Side-chain swaps in a minibinder against an ArsR-type protein

A tryptophan stands out in the middle of this binding site, on a helical stretch of the target that continues into a run of leucines with charged residues alongside. The target is an HTH arsR-type domain-containing protein from Actinomycetota, and the binder is a 94-residue minibinder that meets it with its second and third helices.

Target sequence: MVHHQFAALGDPTRLAFVERLARGPTSVGELAAPTALSLPAVLKHVRVLEDAGLVTTVKRGRIRECRLRDDALVAVAAWTAHQQALWSARLDALGTLLEET

Starting binder: SDEAIQKAVEELKERLPGLSREQRIRTLRVLRKFERFRERVRKARESGDLSEEEEEEIEEAEEAVLRFQNEVIEAMDKLIEANKVEEKLKELNQ

Here is the predicted structure of the unmutated complex.
Amino acid sequence: MVHHQFAALGDPTRLAFVERLARGPTSVGELAAPTALSLPAVLKHVRVLEDAGLVTTVKRGRIRECRLRDDALVAVAAWTAHQQALWSARLDALGTLLEET
Amino acid sequence: SDEAIQKAVEELKERLPGLSREQRIRTLRVLRKFERFRERVRKARESGDLSEEEEEEIEEAEEAVLRFQNEVIEAMDKLIEANKVEEKLKELNQ
């Protein structure tokens, strides 16, 4: 559930794809165009997003269209809050260890 | 060494503007502990009475502090990254 979505969003390329798809649906080819990645590598990233339930794809003729699921931006917000909490807690823990050093 | 610890402190200070107010408060609390450690070491060495064993213990603590400083730098970079994503989300929802 949340762990799959967090794992999928933990990659800069996949986060950039989600950001692009937030502006509207597009093809896998269009997602690939600004990247240095091969089309198979882009498809693998899209598969990870789809398997995590963040993206859906639909084949329209020769084109595979990608779109965010309705609740994907909620998942990104949850991931962001989780990162902020995680690393803030890490700072607290490191501060405690410094007193023992 | 103290020089490496001082360089790490400057790197931490450079990152402070990218943090939220609450994140800066947490980070500054950690920075004050770095400064307390450096002051303790300075006072101990000024006494001139350190044994060889005591000096070795201080050097080991300095190395541990440097490792912790690098972990703090990593945490700050992750927070700054998350803060940037949060700002982009606000732009997308306008």
């Amino acid at each position: 559930m949340v762990h799959h979505q967090f794992a999928a969003l933990g990659d800069p390329t996949r986060l950039a794809f989600v950001e692009r798809l937030a502006r509207g649906p597009t093809s896998v080819g269009e997602l690939a165009a600004p990247t240095a990645l091969s089309l198979p590598a882009v498809l693998k990233h899209v598969r990870v997003l789809e398997d995590a339930g963040l993206v859906t794809t639909v084949k329209r003729g020769r084109i595979r269209e990608c779109r965010l699921r309705d609740d994907a931006l909620v998942a990104v917000a949850a991931w962001t809050a989780h990162q902020q909490a995680l690393w803030s807690a890490r700072l607290d823990a490191l501060g405690t260890l410094l007193e023992e050093t | 060494s103290d020089e490496a610890i001082q360089k790490a402190v400057e790197e931490l200070k450079e990152r402070l503007p990218g943090l939220s107010r609450e994140q800066r408060i947490r980070t500054l609390r950690v920075l004050r502990k770095f400064e307390r450690f450096r002051e303790r070491v300075r006072k101990a060495r000024e006494s001139g009475d350190l044994s060889e064993e005591e000096e070795e213990e201080i050097e080991e603590a300095e190395e541990a502090v440097l490792r912790f400083q690098n972990e703090v730098i990593e945490a700050m970079d992750k927070l700054i990254e998350a803060n940037k994503v949060e700002e982009k989300l606000k732009e997308l929802n306008q």

All the structures and effects on binding described here come from computation, not from experiment. Each mutant adds one swap to the best design so far and is compared with it.

The first mutant is E81A, on the binder's third helix, where Glu81 has no steady contact with the target. This swap is expected to enhance affinity greatly, and it is carried forward. Ala81 only grazes the target's Leu15, but the binder shifts: its Gln23 gains a hydrogen bond to target Gln84, and its Gln23 and Arg26 both reach target Trp87, while a few third-helix contacts lapse. Removing a charge near a hydrophobic patch may let the whole binder settle differently.

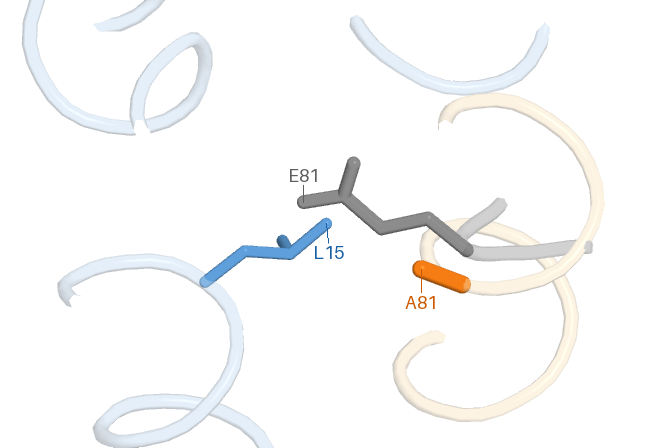
E81A beside target Leu15, with the old binder laid onto the new pose, the old side chain in gray, the new one in orange and target residues in blue. These views use one predicted model apiece and draw its polar contacts as dashes; some don't hold up in repeat predictions, and the text doesn't count them.

K33Y changes a second-helix lysine that lies against the target's Gly95, Leu98 and Glu99 and forms a salt bridge with that glutamate. A large reduction in affinity is expected. Tyr33 keeps only Leu98, and the pose shifts, taking the binder's Gln23 and Arg26 off target Trp87. A neutral ring cannot replace the charge pair, which probably helps hold this helix in register.

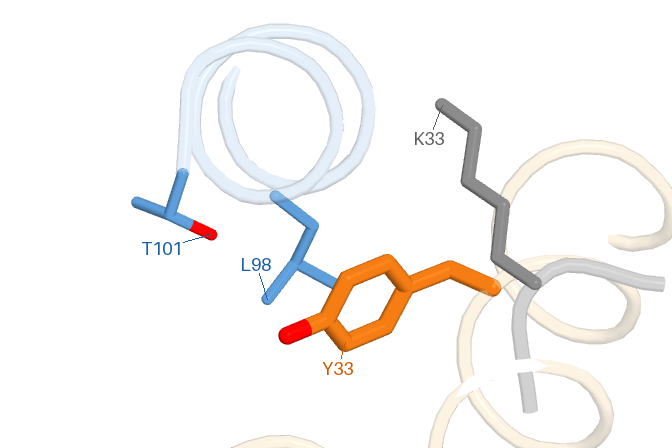
K33Y with target Leu98 and Thr101, the old binder laid onto the new pose.

In A64V, the residue replaced is a third-helix alanine that just brushes the target's Leu97. The swap is expected to reduce affinity. Val64 finds no steady partner, and the binder moves, gaining some contacts but losing those from its Gln23 to target Gln84 and Trp87. Valine's branched side chain suits a helix less well than alanine's methyl, which may contribute.

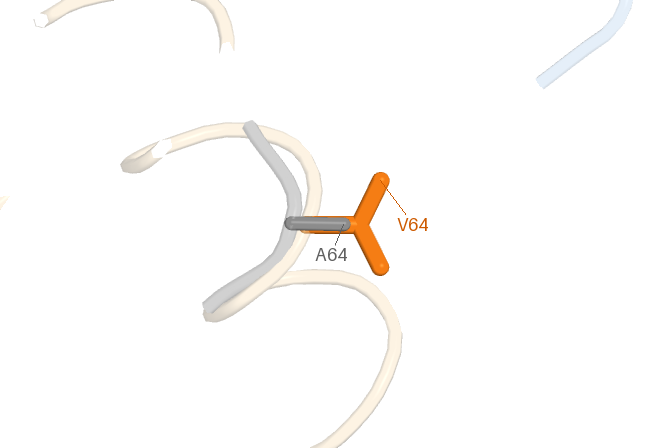
A64V, with the old binder laid onto the new pose and no target residue near enough to draw.

Q23L replaces the second-helix glutamine that hydrogen-bonds to the target's Gln84 and rests against its Trp87. Affinity is expected to fall sharply. The mutant cannot be placed reliably on the target, so there are no new contacts to read. Leucine is similar in size but lacks the amide, suggesting that the hydrogen bond helps position the binder.

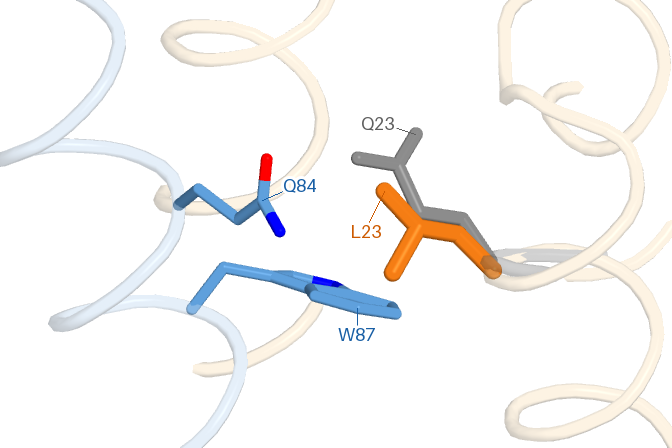
Q23L with target Gln84 and Trp87.

Near the end of the third helix, L89E alters a leucine nestled among the target's Ala22, Leu68, Leu73 and Val76. This mutant is expected to have reduced affinity. Glu89 touches only Leu73, and the neighboring binder residues Glu86 and Lys90 each lose a contact. The likely trouble is that this nonpolar pocket offers a carboxylate nothing in exchange for the water it would shed.

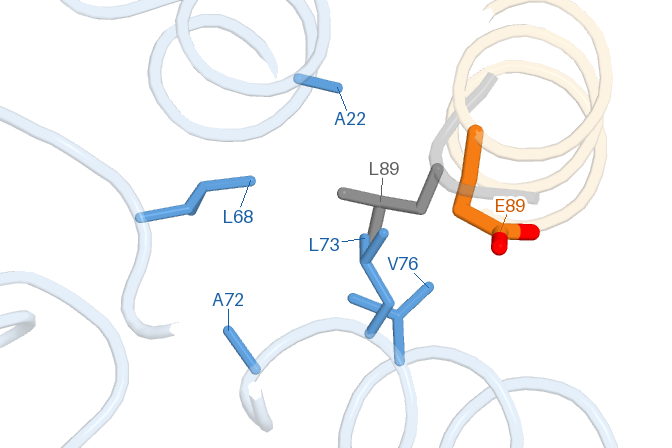
L89E among target Ala22, Leu68, Ala72, Leu73 and Val76.

L79D sits at the center of the interface, where the binder's Leu79 lies across target Gln83, Gln84 and Trp87. It is expected to reduce affinity substantially. Asp79 stays against Gln84 and hydrogen-bonds to its backbone, but lets go of Gln83 and Trp87. The new bond apparently cannot make up for the nonpolar cover that leucine gives the tryptophan.

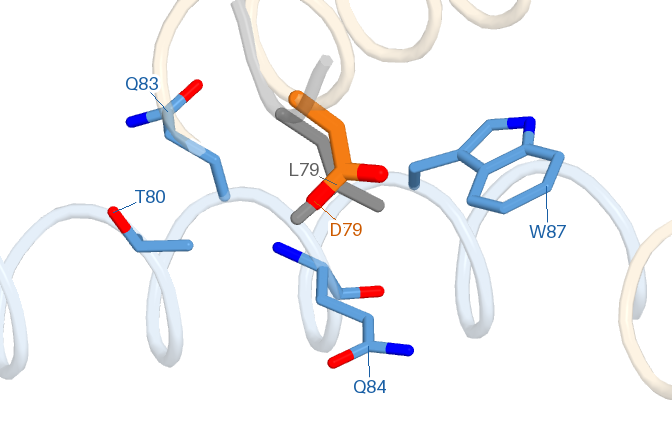
L79D with target Thr80, Gln83, Gln84 and Trp87.

One helical turn earlier, A75Y replaces an alanine whose only partner is the target's Trp87. The swap is expected to enhance affinity, making E81A+A75Y the best design so far. Tyr75 keeps Trp87 and extends to target Leu86 and Arg90, while the binder's Glu71 trades a backbone hydrogen bond with Arg90 for a salt bridge. The ring seems to fill space that a methyl group leaves open.

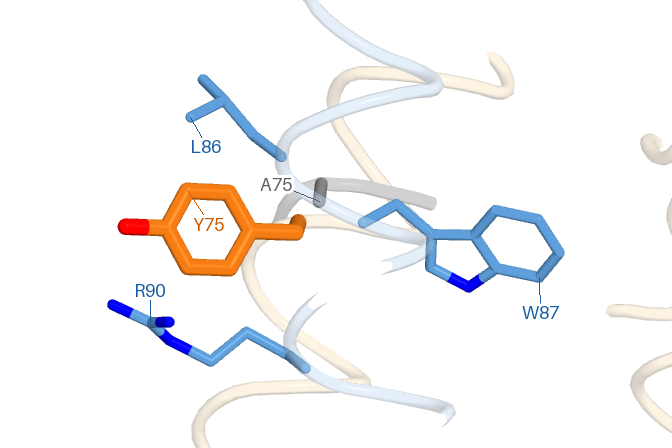
A75Y with target Leu86, Trp87 and Arg90.

E71W then changes that binder glutamate, the salt-bridge partner of target Arg90. The expected effect is a steep reduction in affinity. No dependable bound arrangement emerges for this mutant. Losing the charge pair, adding a bulky ring a turn from the binder's Tyr75, or both could be responsible.

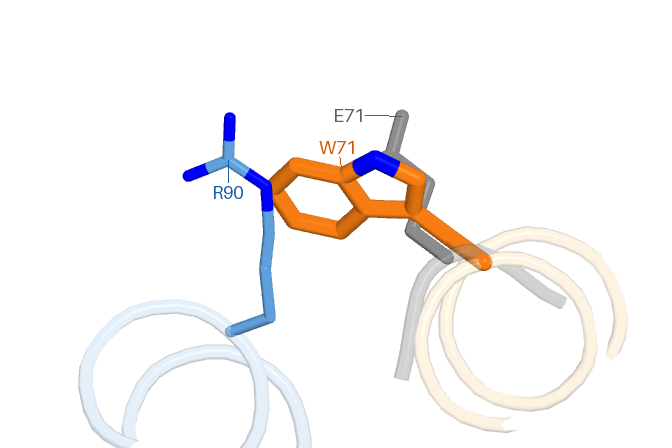
E71W near target Arg90, with the mutant laid onto the earlier design's pose.

V72F involves the adjacent binder valine, which fits against the target's Arg90, Leu91 and Leu94. It is expected to reduce affinity strongly. Phe72 retains those partners and adds target Trp87, but the binder's Tyr75 comes off that tryptophan and its Gln23 loses the hydrogen bond to target Gln84. The larger side chain probably wins its extra contact by displacing its neighbors.

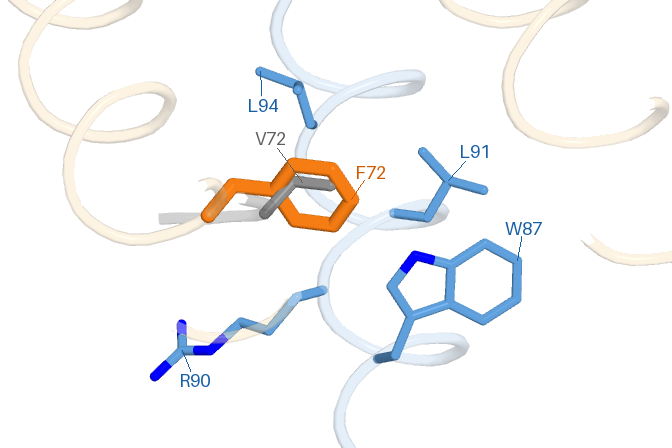
V72F with target Trp87, Arg90, Leu91 and Leu94.

V85R replaces a third-helix valine that touches the target's Leu15, Glu19 and Val76. Here affinity is expected to drop a long way. Arg85 holds on to Leu15 alone and makes no salt bridge with Glu19, and the bridge from the binder's Lys84 to that glutamate disappears. Despite the nearby acid, this spot appears to call for a compact nonpolar group.

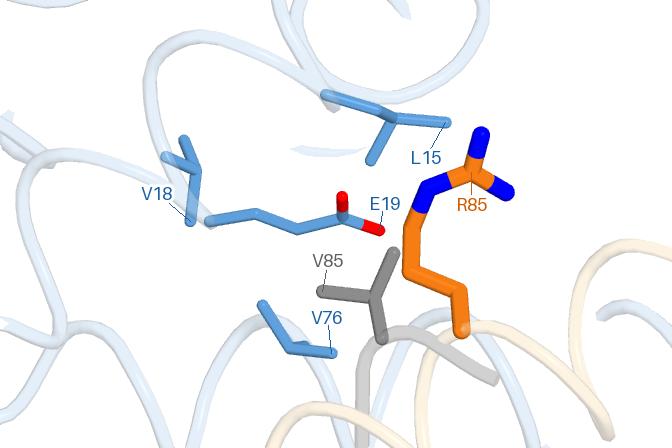
V85R with target Leu15, Val18, Glu19 and Val76.

Next door, E86T swaps a binder glutamate lying along the target's Ala77 and Thr80. Much lower affinity is expected. Thr86 hydrogen-bonds to Thr80 but no longer reaches Ala77, and the binder's Lys84 and Lys90 part from target Glu19 and Leu73, respectively. A short, branched side chain may both cover less surface and disturb this stretch of helix.

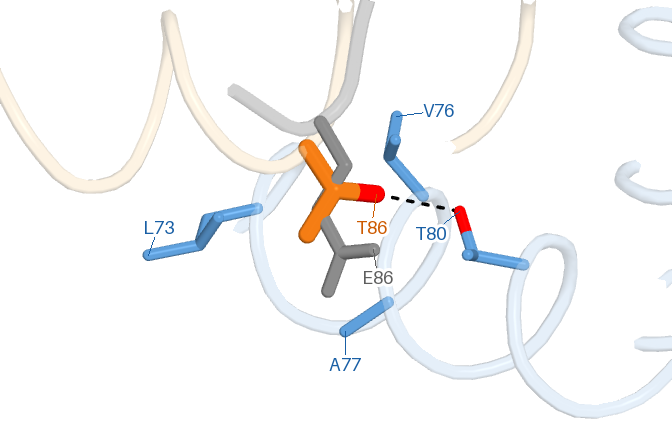
E86T with target Leu73, Val76, Ala77 and Thr80.

K84R exchanges the binder lysine that leans on target Glu19 and forms a salt bridge with it. Enhanced affinity is expected, and the best design so far becomes E81A+A75Y+K84R. Arg84 makes the same contacts, and the binder's Leu92 loses touch with target Arg23, so the contacts do not explain the gain. Arginine's broad guanidinium group may simply pair better with the carboxylate.

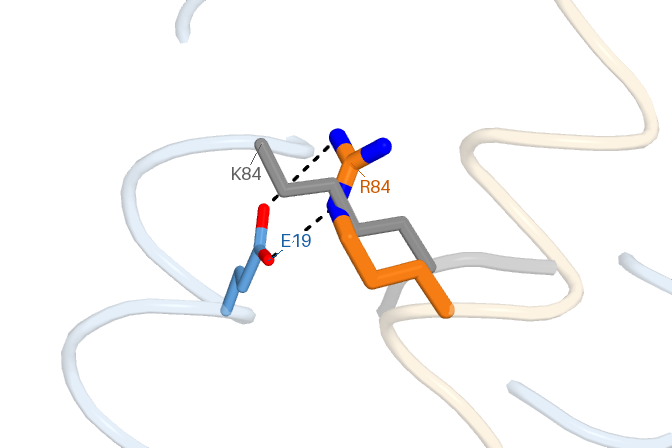
K84R with target Glu19.

V72R returns to the binder valine seated against target Arg90, Leu91 and Leu94. This swap is expected to reduce affinity severely. The mutant has no trustworthy pose, but arginine would plausibly put a positive charge beside both Arg90 and the leucines. Together with V72F, it suggests that there is little room here for a large side chain.

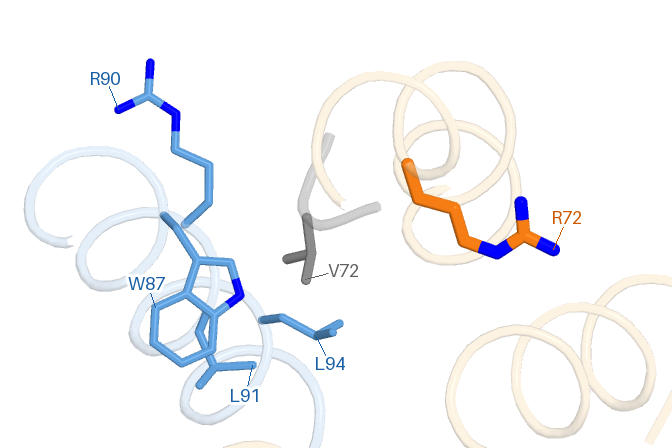
V72R with target Trp87, Arg90, Leu91 and Leu94, the mutant laid onto the earlier design's pose.

On the second helix, R40Y replaces an arginine that hydrogen-bonds to the backbone of the target's Leu98 and Thr101. A major loss of affinity is expected. Tyr40 makes no lasting contact, and the binder's Ala61 also separates from Thr101. Arginine's reach and multiple hydrogen-bond donors probably tether the target's tail in a way tyrosine cannot.

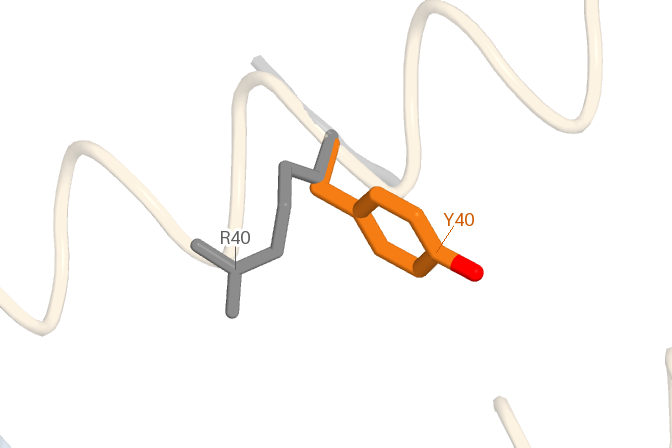
R40Y, with the old binder laid onto the new pose and no target residue near enough to draw.

L79H revisits the binder leucine that spans target Gln83, Gln84 and Trp87. It is expected to reduce affinity greatly. His79 touches only Gln84, and a hydrogen bond from the binder's Tyr75 to target Arg90 is lost. Histidine and aspartate give up the same partners, which points to a need for leucine's shape and nonpolar character.

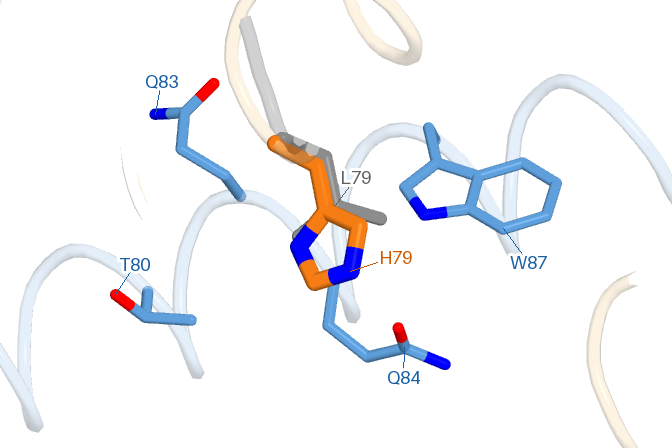
L79H with target Thr80, Gln83, Gln84 and Trp87.

L89Y changes the binder leucine in the pocket formed by target Ala22, Leu68, Leu73 and Val76. Affinity is expected to be much reduced. Like glutamate at this position, Tyr89 keeps only Leu73, and contacts rearrange along the binder's third helix. The pocket seems to select for both size and chemistry, with a long, hydroxyl-tipped ring fitting poorly.

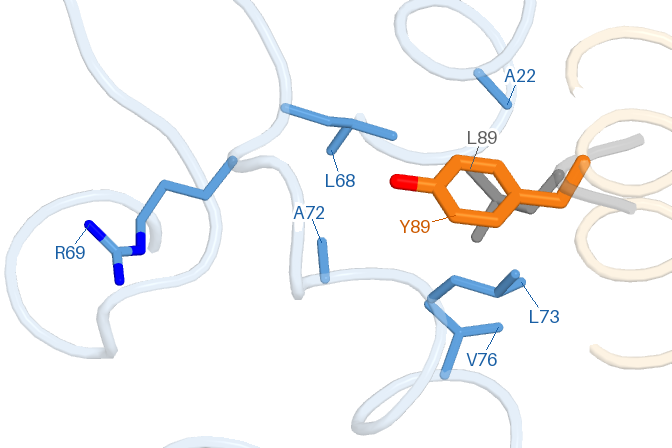
L89Y among target residues including Ala22, Leu68, Leu73 and Val76.

K88A replaces a third-helix lysine that rests against target Glu19 without forming a salt bridge in the best design so far. The swap is expected to enhance affinity, and it is kept. Ala88 makes only glancing contact with target Ala22, so new contacts hardly explain the result. Alanine may steady the helix, or remove a redundant positive charge one turn from the binder's Arg84, which already pairs with Glu19.

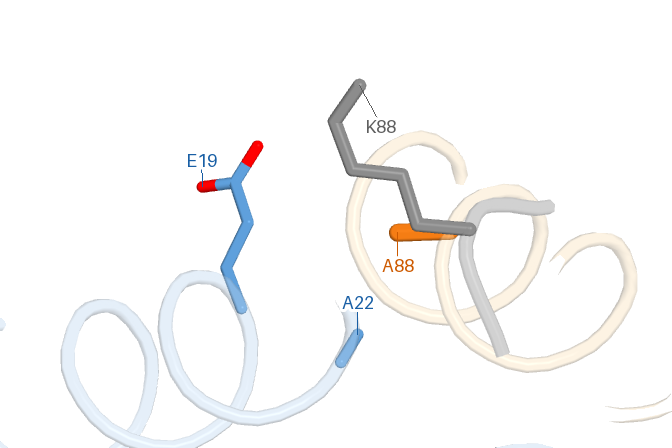
K88A with target Glu19 and Ala22.

The best design overall is E81A+A75Y+K84R+K88A. Its interface is modelled with confidence, and its swaps together are expected to enhance affinity greatly over the start.

Final binder: SDEAIQKAVEELKERLPGLSREQRIRTLRVLRKFERFRERVRKARESGDLSEEEEEEIEEAEEAVLRFQNEVIEYMDKLIAANRVEEALKELNQ

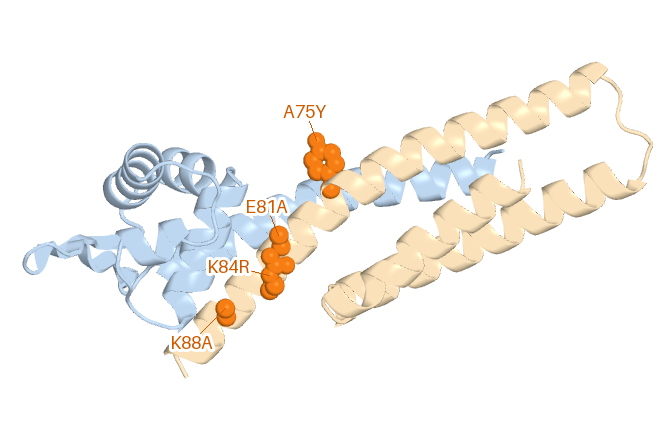
The whole final complex, with the target in pale blue, the binder in pale orange and the side chains that differ from the start as orange spheres.

For this target, the predictions favor a binder that surrounds Trp87, using tyrosine at binder position 75, leucine at 79 and a glutamine at 23 that also hydrogen-bonds to target Gln84. On either side they favor modestly sized aliphatic residues: binder Val72 against target Leu91 and Leu94, binder Val85 against target Leu15 and Val76, and binder Leu89 in the pocket around target Leu68 and Leu73. The binder's Phe34, Phe37 and Phe68 cover the leucines near the target's end, although no swap tests them.

Around that core, the predictions favor long, charged side chains: binder Lys33 for target Glu99, binder Arg84 for target Glu19, binder Glu71 near target Arg90, binder Glu86 along target Ala77 and Thr80, and binder Arg40 for the backbone of the target's tail. At binder positions 64, 81 and 88, on the fringe of the interface, alanine fares better than the alternatives seen. The changes to avoid, going by the predictions, are charged or polar groups at the nonpolar seats, large rings where valine or leucine already fits, and hydrophobic replacements for side chains that make a salt bridge or hydrogen bond.